# Editing a minibinder against a bacterial PadR family transcriptional regulator

Target, a PadR family transcriptional regulator: MFDGGELKLVLLRLIREEARHGYDLIKAVETLTGGAYAPSPGVVYPTLTLLKDMGFVEEIDNPSSSRKLYQVTEEGIAHLEQQQELVGELIKRLESVAEARGRTDALPVRRAMNNLRTALIDKLTRGAKRETVLDIAALIDEAAQKIERL

Starting binder: GMKEEIFELAEILYEEYKELGEELTYEDINYFLFELLEIVYEFDPDLADEVAFKMYLREAELKEEYEDNPEAYLEAVYEYFKEYVDELLS

All structures and binding effects described here are computed predictions, not measurements.

## E35->A

Checked in silico against the starting binder, our initial baseline, E35->A looks like a major downgrade. Binder E35, on helix 2, forms a salt bridge with target R117. Alanine cannot pair with that positive charge, which may be why the variant has no reliably predicted placement.

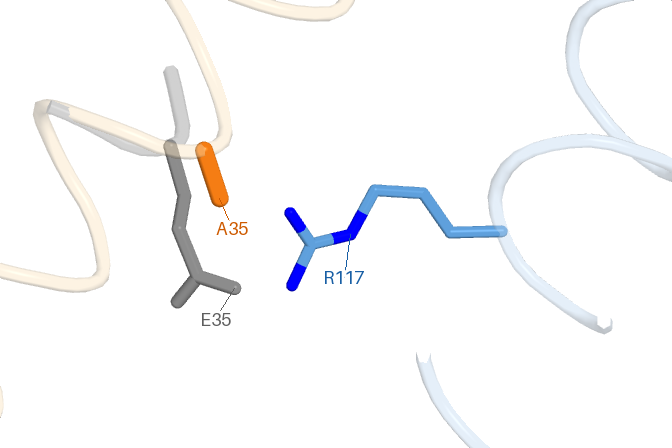
E35->A near target R117, with the old side chain gray, the new one orange and target residues blue. Throughout, dashed lines are the polar contacts of just the one model drawn; the text goes by what most predictions agree on, which may be fewer bonds.

## F34->D

In this model, F34->D appears to leave the binder far worse at binding, with its docking uncertain. Binder F34, on helix 2, rests against target I26, K27, E30 and A38. Aspartate probably suits this spot poorly, replacing a broad nonpolar ring with a negative charge near target E30.

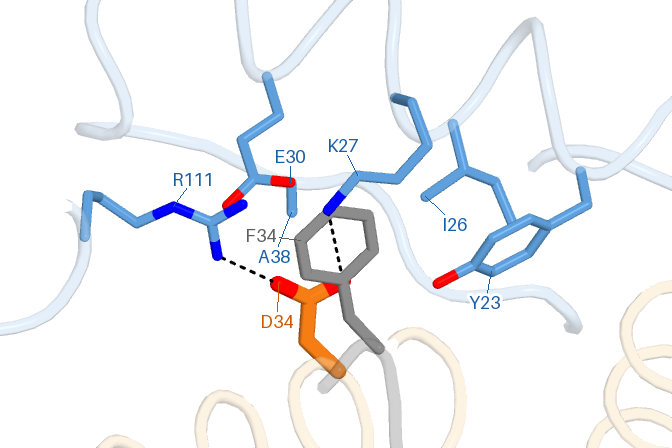
F34->D with target I26, K27, E30 and A38.

## P45->E/F53->V

With P45->E/F53->V, predicted binding goes sharply down, and no dependable complex emerges. On binder helix 3, P45 only grazes target R67, while F53 leans on target Y45. Valine gives up that aromatic contact, and replacing proline loosens the backbone, so either edit could be responsible.

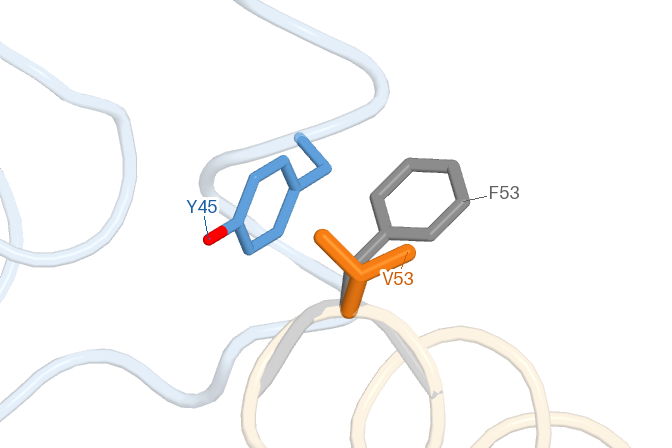
F53->V by target Y45, with the variant laid onto the earlier pose.

## A52->Y

The in silico check marks A52->Y as a downgrade. Binder A52, on helix 3, touches target Y45. Tyrosine also reaches target Y23, I26 and P41 and hydrogen-bonds to the P39 backbone. However, binder D49 loses its hydrogen bond to target Y45, and binder E59 no longer rests on target G42. The ring may gain contacts at its neighbors' expense.

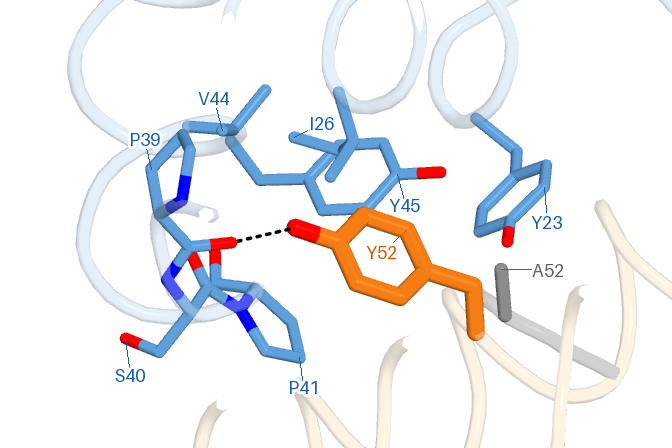
A52->Y among target Y23, I26, P39, P41 and Y45.

## F34->L

F34->L appears to leave the modelled binder much worse at binding. The placement around target I26, K27, E30 and A38 becomes uncertain. Since leucine is also nonpolar, the site seems to need phenylalanine's size or flat shape as well.

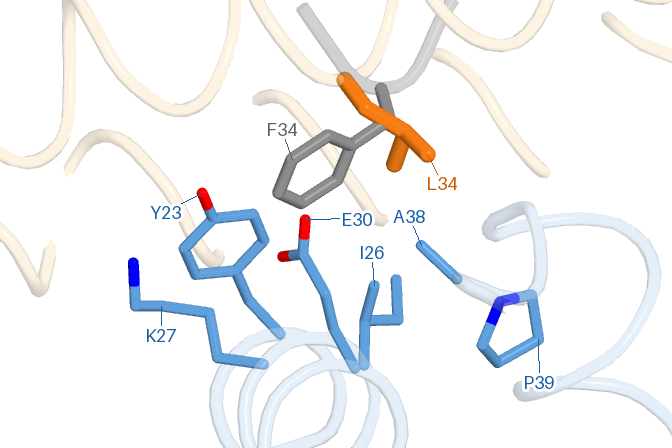
F34->L with target I26, K27, E30 and A38.

## L37->G/E83->K

With L37->G/E83->K, predicted binding goes up, and this design becomes the baseline. Binder L37, on helix 2, lies against target Y23. Glycine hardly reaches that ring, but binder F34 and A48 now meet it, and F34 adds a backbone hydrogen bond to it.

Removing leucine may let the ring settle deeper. Binder position 83, on helix 4, has no lasting target contact before or after, but its charge reversal could also contribute.

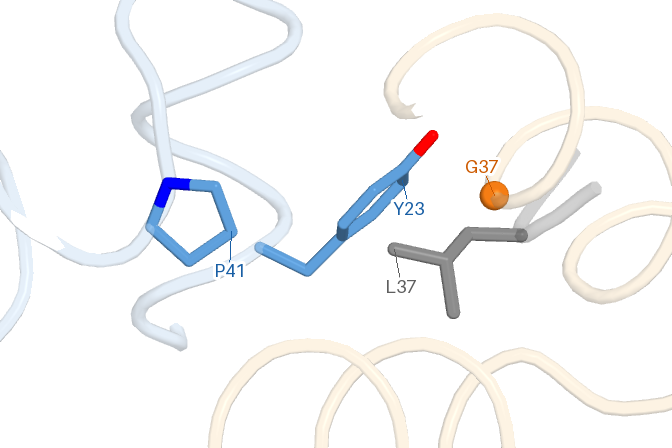
L37->G beside target Y23 and P41.

## F34->L with G37/K83

Checked in silico on this baseline, F34->L looks like a severe downgrade. Leucine keeps the backbone hydrogen bond to target Y23 and the contact with A38, but no longer nestles against Y23, I26, K27 or E30. The binder shifts, its Y31 loses target E30 and A38, and its E38 approaches the like-charged target E30. Phenylalanine seems to hold this region in register.

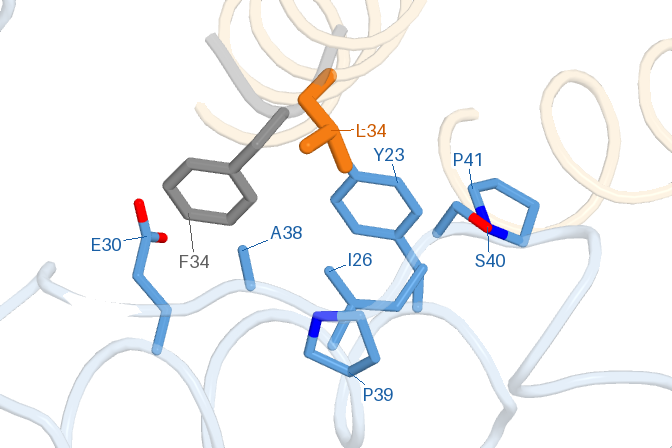
F34->L with target Y23, I26, E30 and A38.

## E16->A/D49->L

In this model, E16->A/D49->L appears to leave the binder far worse at binding, without a trustworthy placement. Binder E16, on helix 1, pairs with target R117. Binder D49, on helix 3, hydrogen-bonds to target Y45 and the backbone of G22 and Y23. Both replacements remove a carboxylate from polar partners, and their effects cannot be separated.

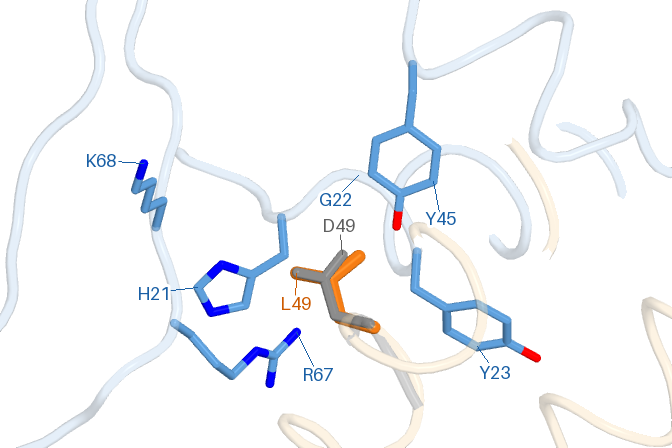
D49->L near target G22, Y23 and Y45, with the variant laid onto the earlier pose.

## A52->Y with G37/K83

With A52->Y on this baseline, predicted binding goes down. Tyrosine trades alanine's contact with target Y45 for Y23, I26 and P41. Meanwhile, binder A48 leaves target Y23, and binder D49 loses hydrogen bonds to target G22 and Y45. Again, the rigid ring seems to disturb its neighbors.

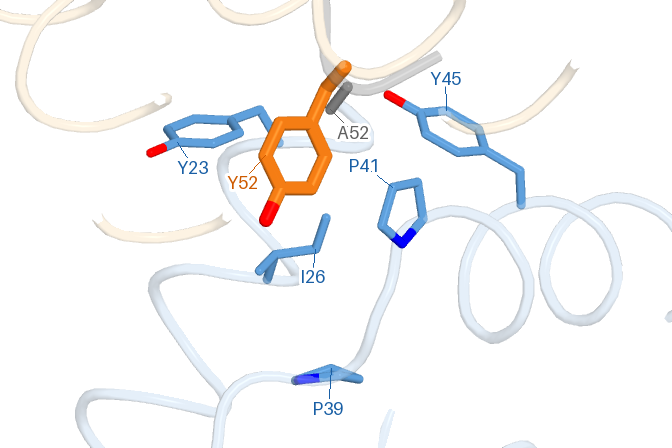
A52->Y among target Y23, I26, P41 and Y45.

## E38->P

Checked in silico, E38->P looks like a major downgrade, with no convincing docked arrangement. Binder E38, on helix 2, forms a salt bridge with target K27 and hydrogen-bonds to target Y23 through both side chain and backbone. Proline removes the charge and tends to kink helices, and both effects could matter.

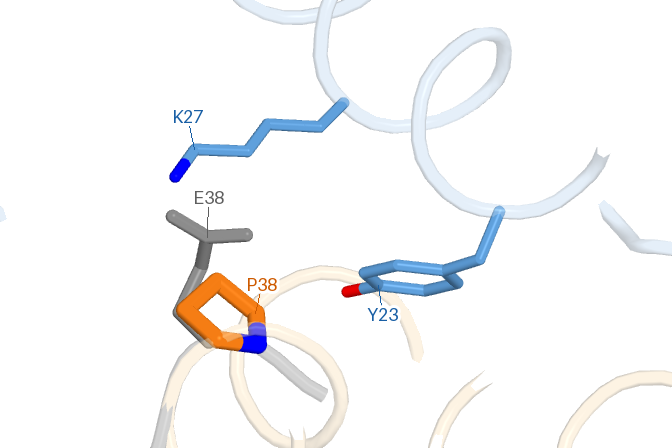
E38->P beside target Y23 and K27.

## A52->Q

A52->Q appears to leave the modelled binder much worse at binding, and its position on the target is unresolved. Alanine offers target Y45 a small nonpolar surface. Glutamine brings a polar amide, which may lack hydrogen-bond partners in this largely nonpolar patch.

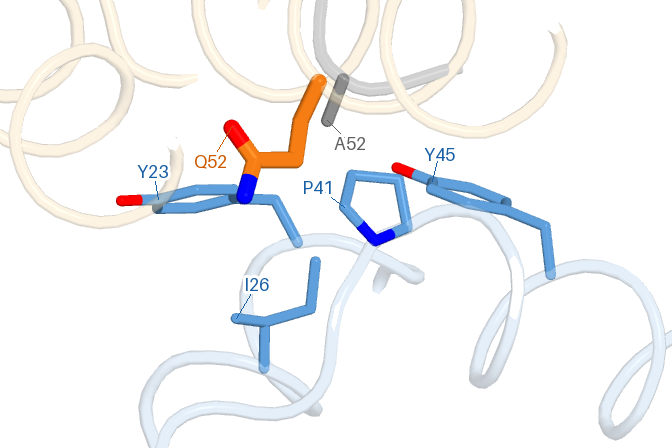
A52->Q near target Y23, I26, P41 and Y45, with the variant laid onto the earlier pose.

## D49->G/F53->Y

With D49->G/F53->Y, predicted binding drops steeply, and the complex is no longer well defined. Glycine removes binder D49's side chain from beside target G22, Y23 and Y45 and may weaken helix 3. Tyrosine adds a hydroxyl to the binder ring that meets target Y45. Either change could explain the drop.

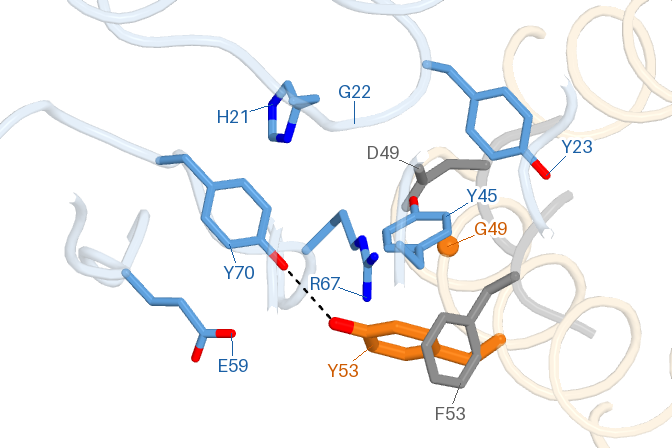
D49->G/F53->Y with target H21, G22, Y23 and Y45.

## E35->A/D49->N

The in silico check marks E35->A/D49->N as a severe downgrade, with unreliable docking. In this baseline, binder E35 hydrogen-bonds to target N114, which alanine's side chain cannot do. Asparagine keeps binder D49's shape near target G22 and Y23 but loses its charge. E35->A alone already hurt the starting binder's prediction, so asparagine's effect is unknown.

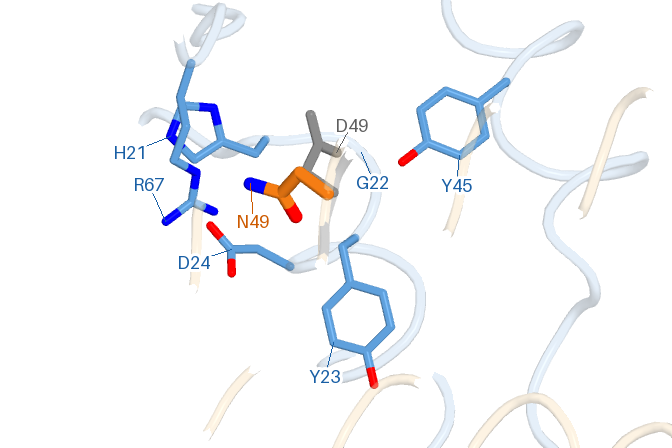
D49->N near target G22, Y23 and Y45, with the variant laid onto the earlier pose.

## L9->R

In this model, L9->R appears to leave the binder no better or worse at binding, and the baseline stays. Binder L9, on helix 1, touches target R117 and I121, whereas arginine finds no steady partner. That nonpolar contact seems dispensable.

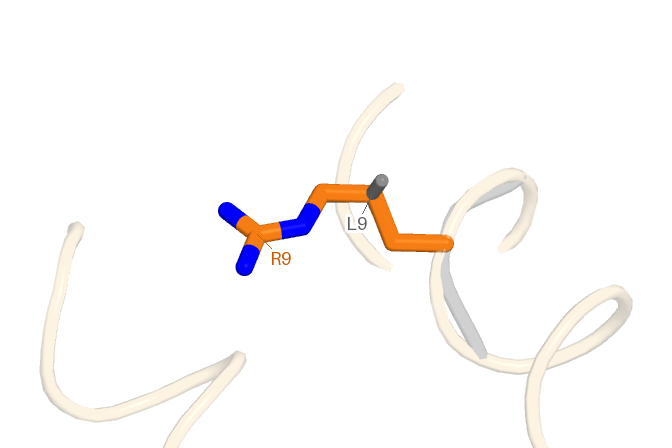
L9->R with the old binder laid onto the new pose and no target residue near enough to draw.

## E5->A

With E5->A, predicted binding goes up, and the edit joins the baseline. Binder E5, on helix 1, only brushes target L124 and T125. Alanine makes no lasting contact, but binder E8 now hydrogen-bonds to target T125, and binder I12 meets target I121. Removing a charge near nonpolar target L124 may help the helix settle.

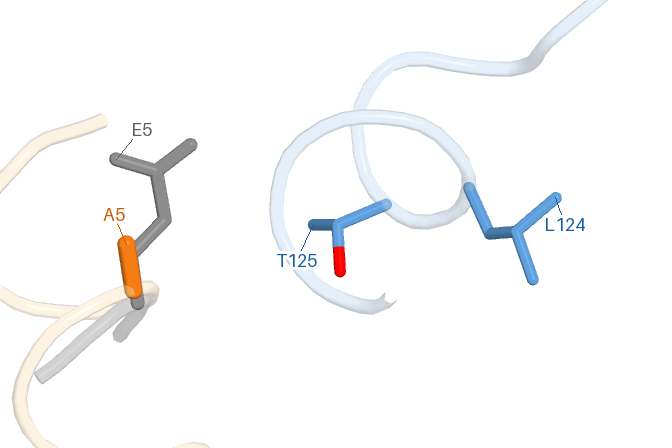
E5->A near target L124 and T125.

## Y56->S

Checked in silico, Y56->S looks like an upgrade, and it is carried forward. Binder Y56, on helix 3, covers target P41, G42, Y45 and P46, while serine keeps only P41 and Y45. Binder Y31 gains contact with target G35, and binder E50 hydrogen-bonds to target S66.

Binder I12, E16 and E35 lose interactions with target I121, R117 and N114, respectively. The smaller side chain may ease the fit, though the contacts alone do not explain the gain.

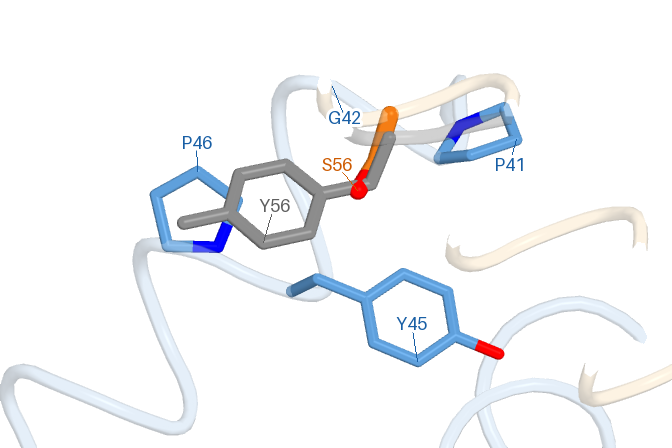
Y56->S with target P41, G42, Y45 and P46.

## L9->W

L9->W appears to leave the modelled binder no better or worse at binding, so leucine stays. Tryptophan extends the contact with target I121 to R117, L120 and L124, and binder I39 also reaches target I121. Together with the arginine result, this suggests that binder position 9 matters little.

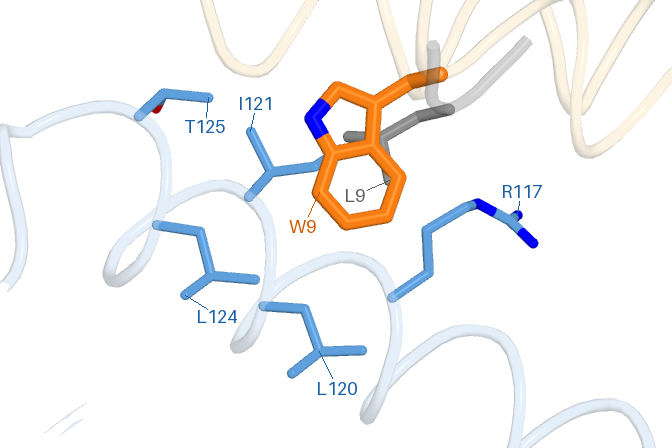
L9->W with target R117, L120, I121 and L124.

## A52->M

With A52->M, predicted binding stays put, and so does the baseline. Methionine keeps alanine's contacts with target P41 and Y45 and adds Y23. Binder D46 gains contact with target S65, while binder G37 loses a backbone hydrogen bond to target Y23. A flexible nonpolar chain may fit better than tyrosine or glutamine, although those were tried on earlier baselines that still had Y56.

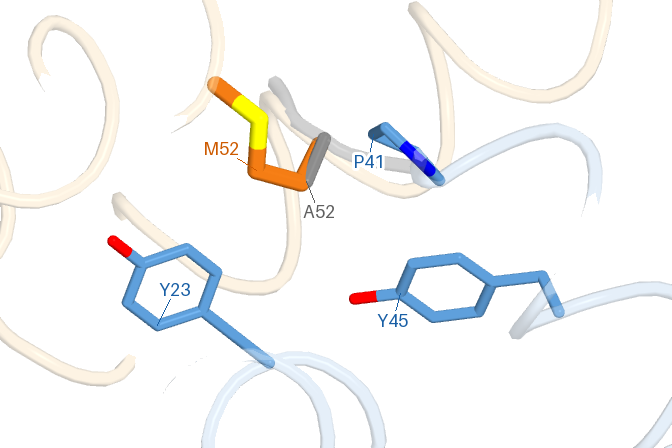
A52->M with target Y23, P41 and Y45.

## The resulting binder

The best design carries E5->A/L37->G/Y56->S/E83->K. It is predicted to bind far better than the starting binder, with a confidently modelled interface.

Its sequence is: GMKEAIFELAEILYEEYKELGEELTYEDINYFLFELGEIVYEFDPDLADEVAFKMSLREAELKEEYEDNPEAYLEAVYEYFKKYVDELLS

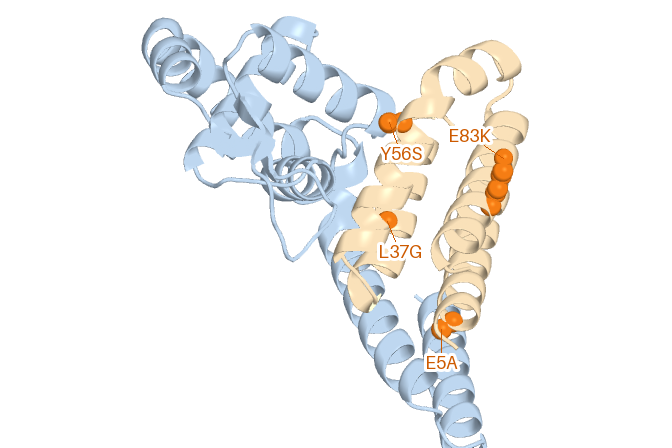
The whole final complex, with the target pale blue, the binder pale orange and the changed side chains as orange spheres.

## What this target wants from a binder

The predictions favor an interface carried by binder helices 2 and 3, gathered around target Y23, K27, P41 and Y45. Binder position 34 favors phenylalanine against target I26, K27, E30 and A38, and even leucine is a poor substitute. Binder E38 supplies an acidic partner for target K27, though only proline was tried in its place.

The predictions also support keeping binder D49 for hydrogen bonds and F53 against target Y45, although both were changed only alongside other edits. Binder E35 is worth keeping too, even though it has no steady contact in the final model.

Elsewhere, the models favor small side chains: alanine at binder position 5, serine at 56 and glycine at 37, the last tested only with K83. Position 52 accepts alanine or methionine, and position 9 tolerates very different residues. The predictions argue against tyrosine or glutamine at 52, proline at 38, and adding bulk simply to touch more of the target.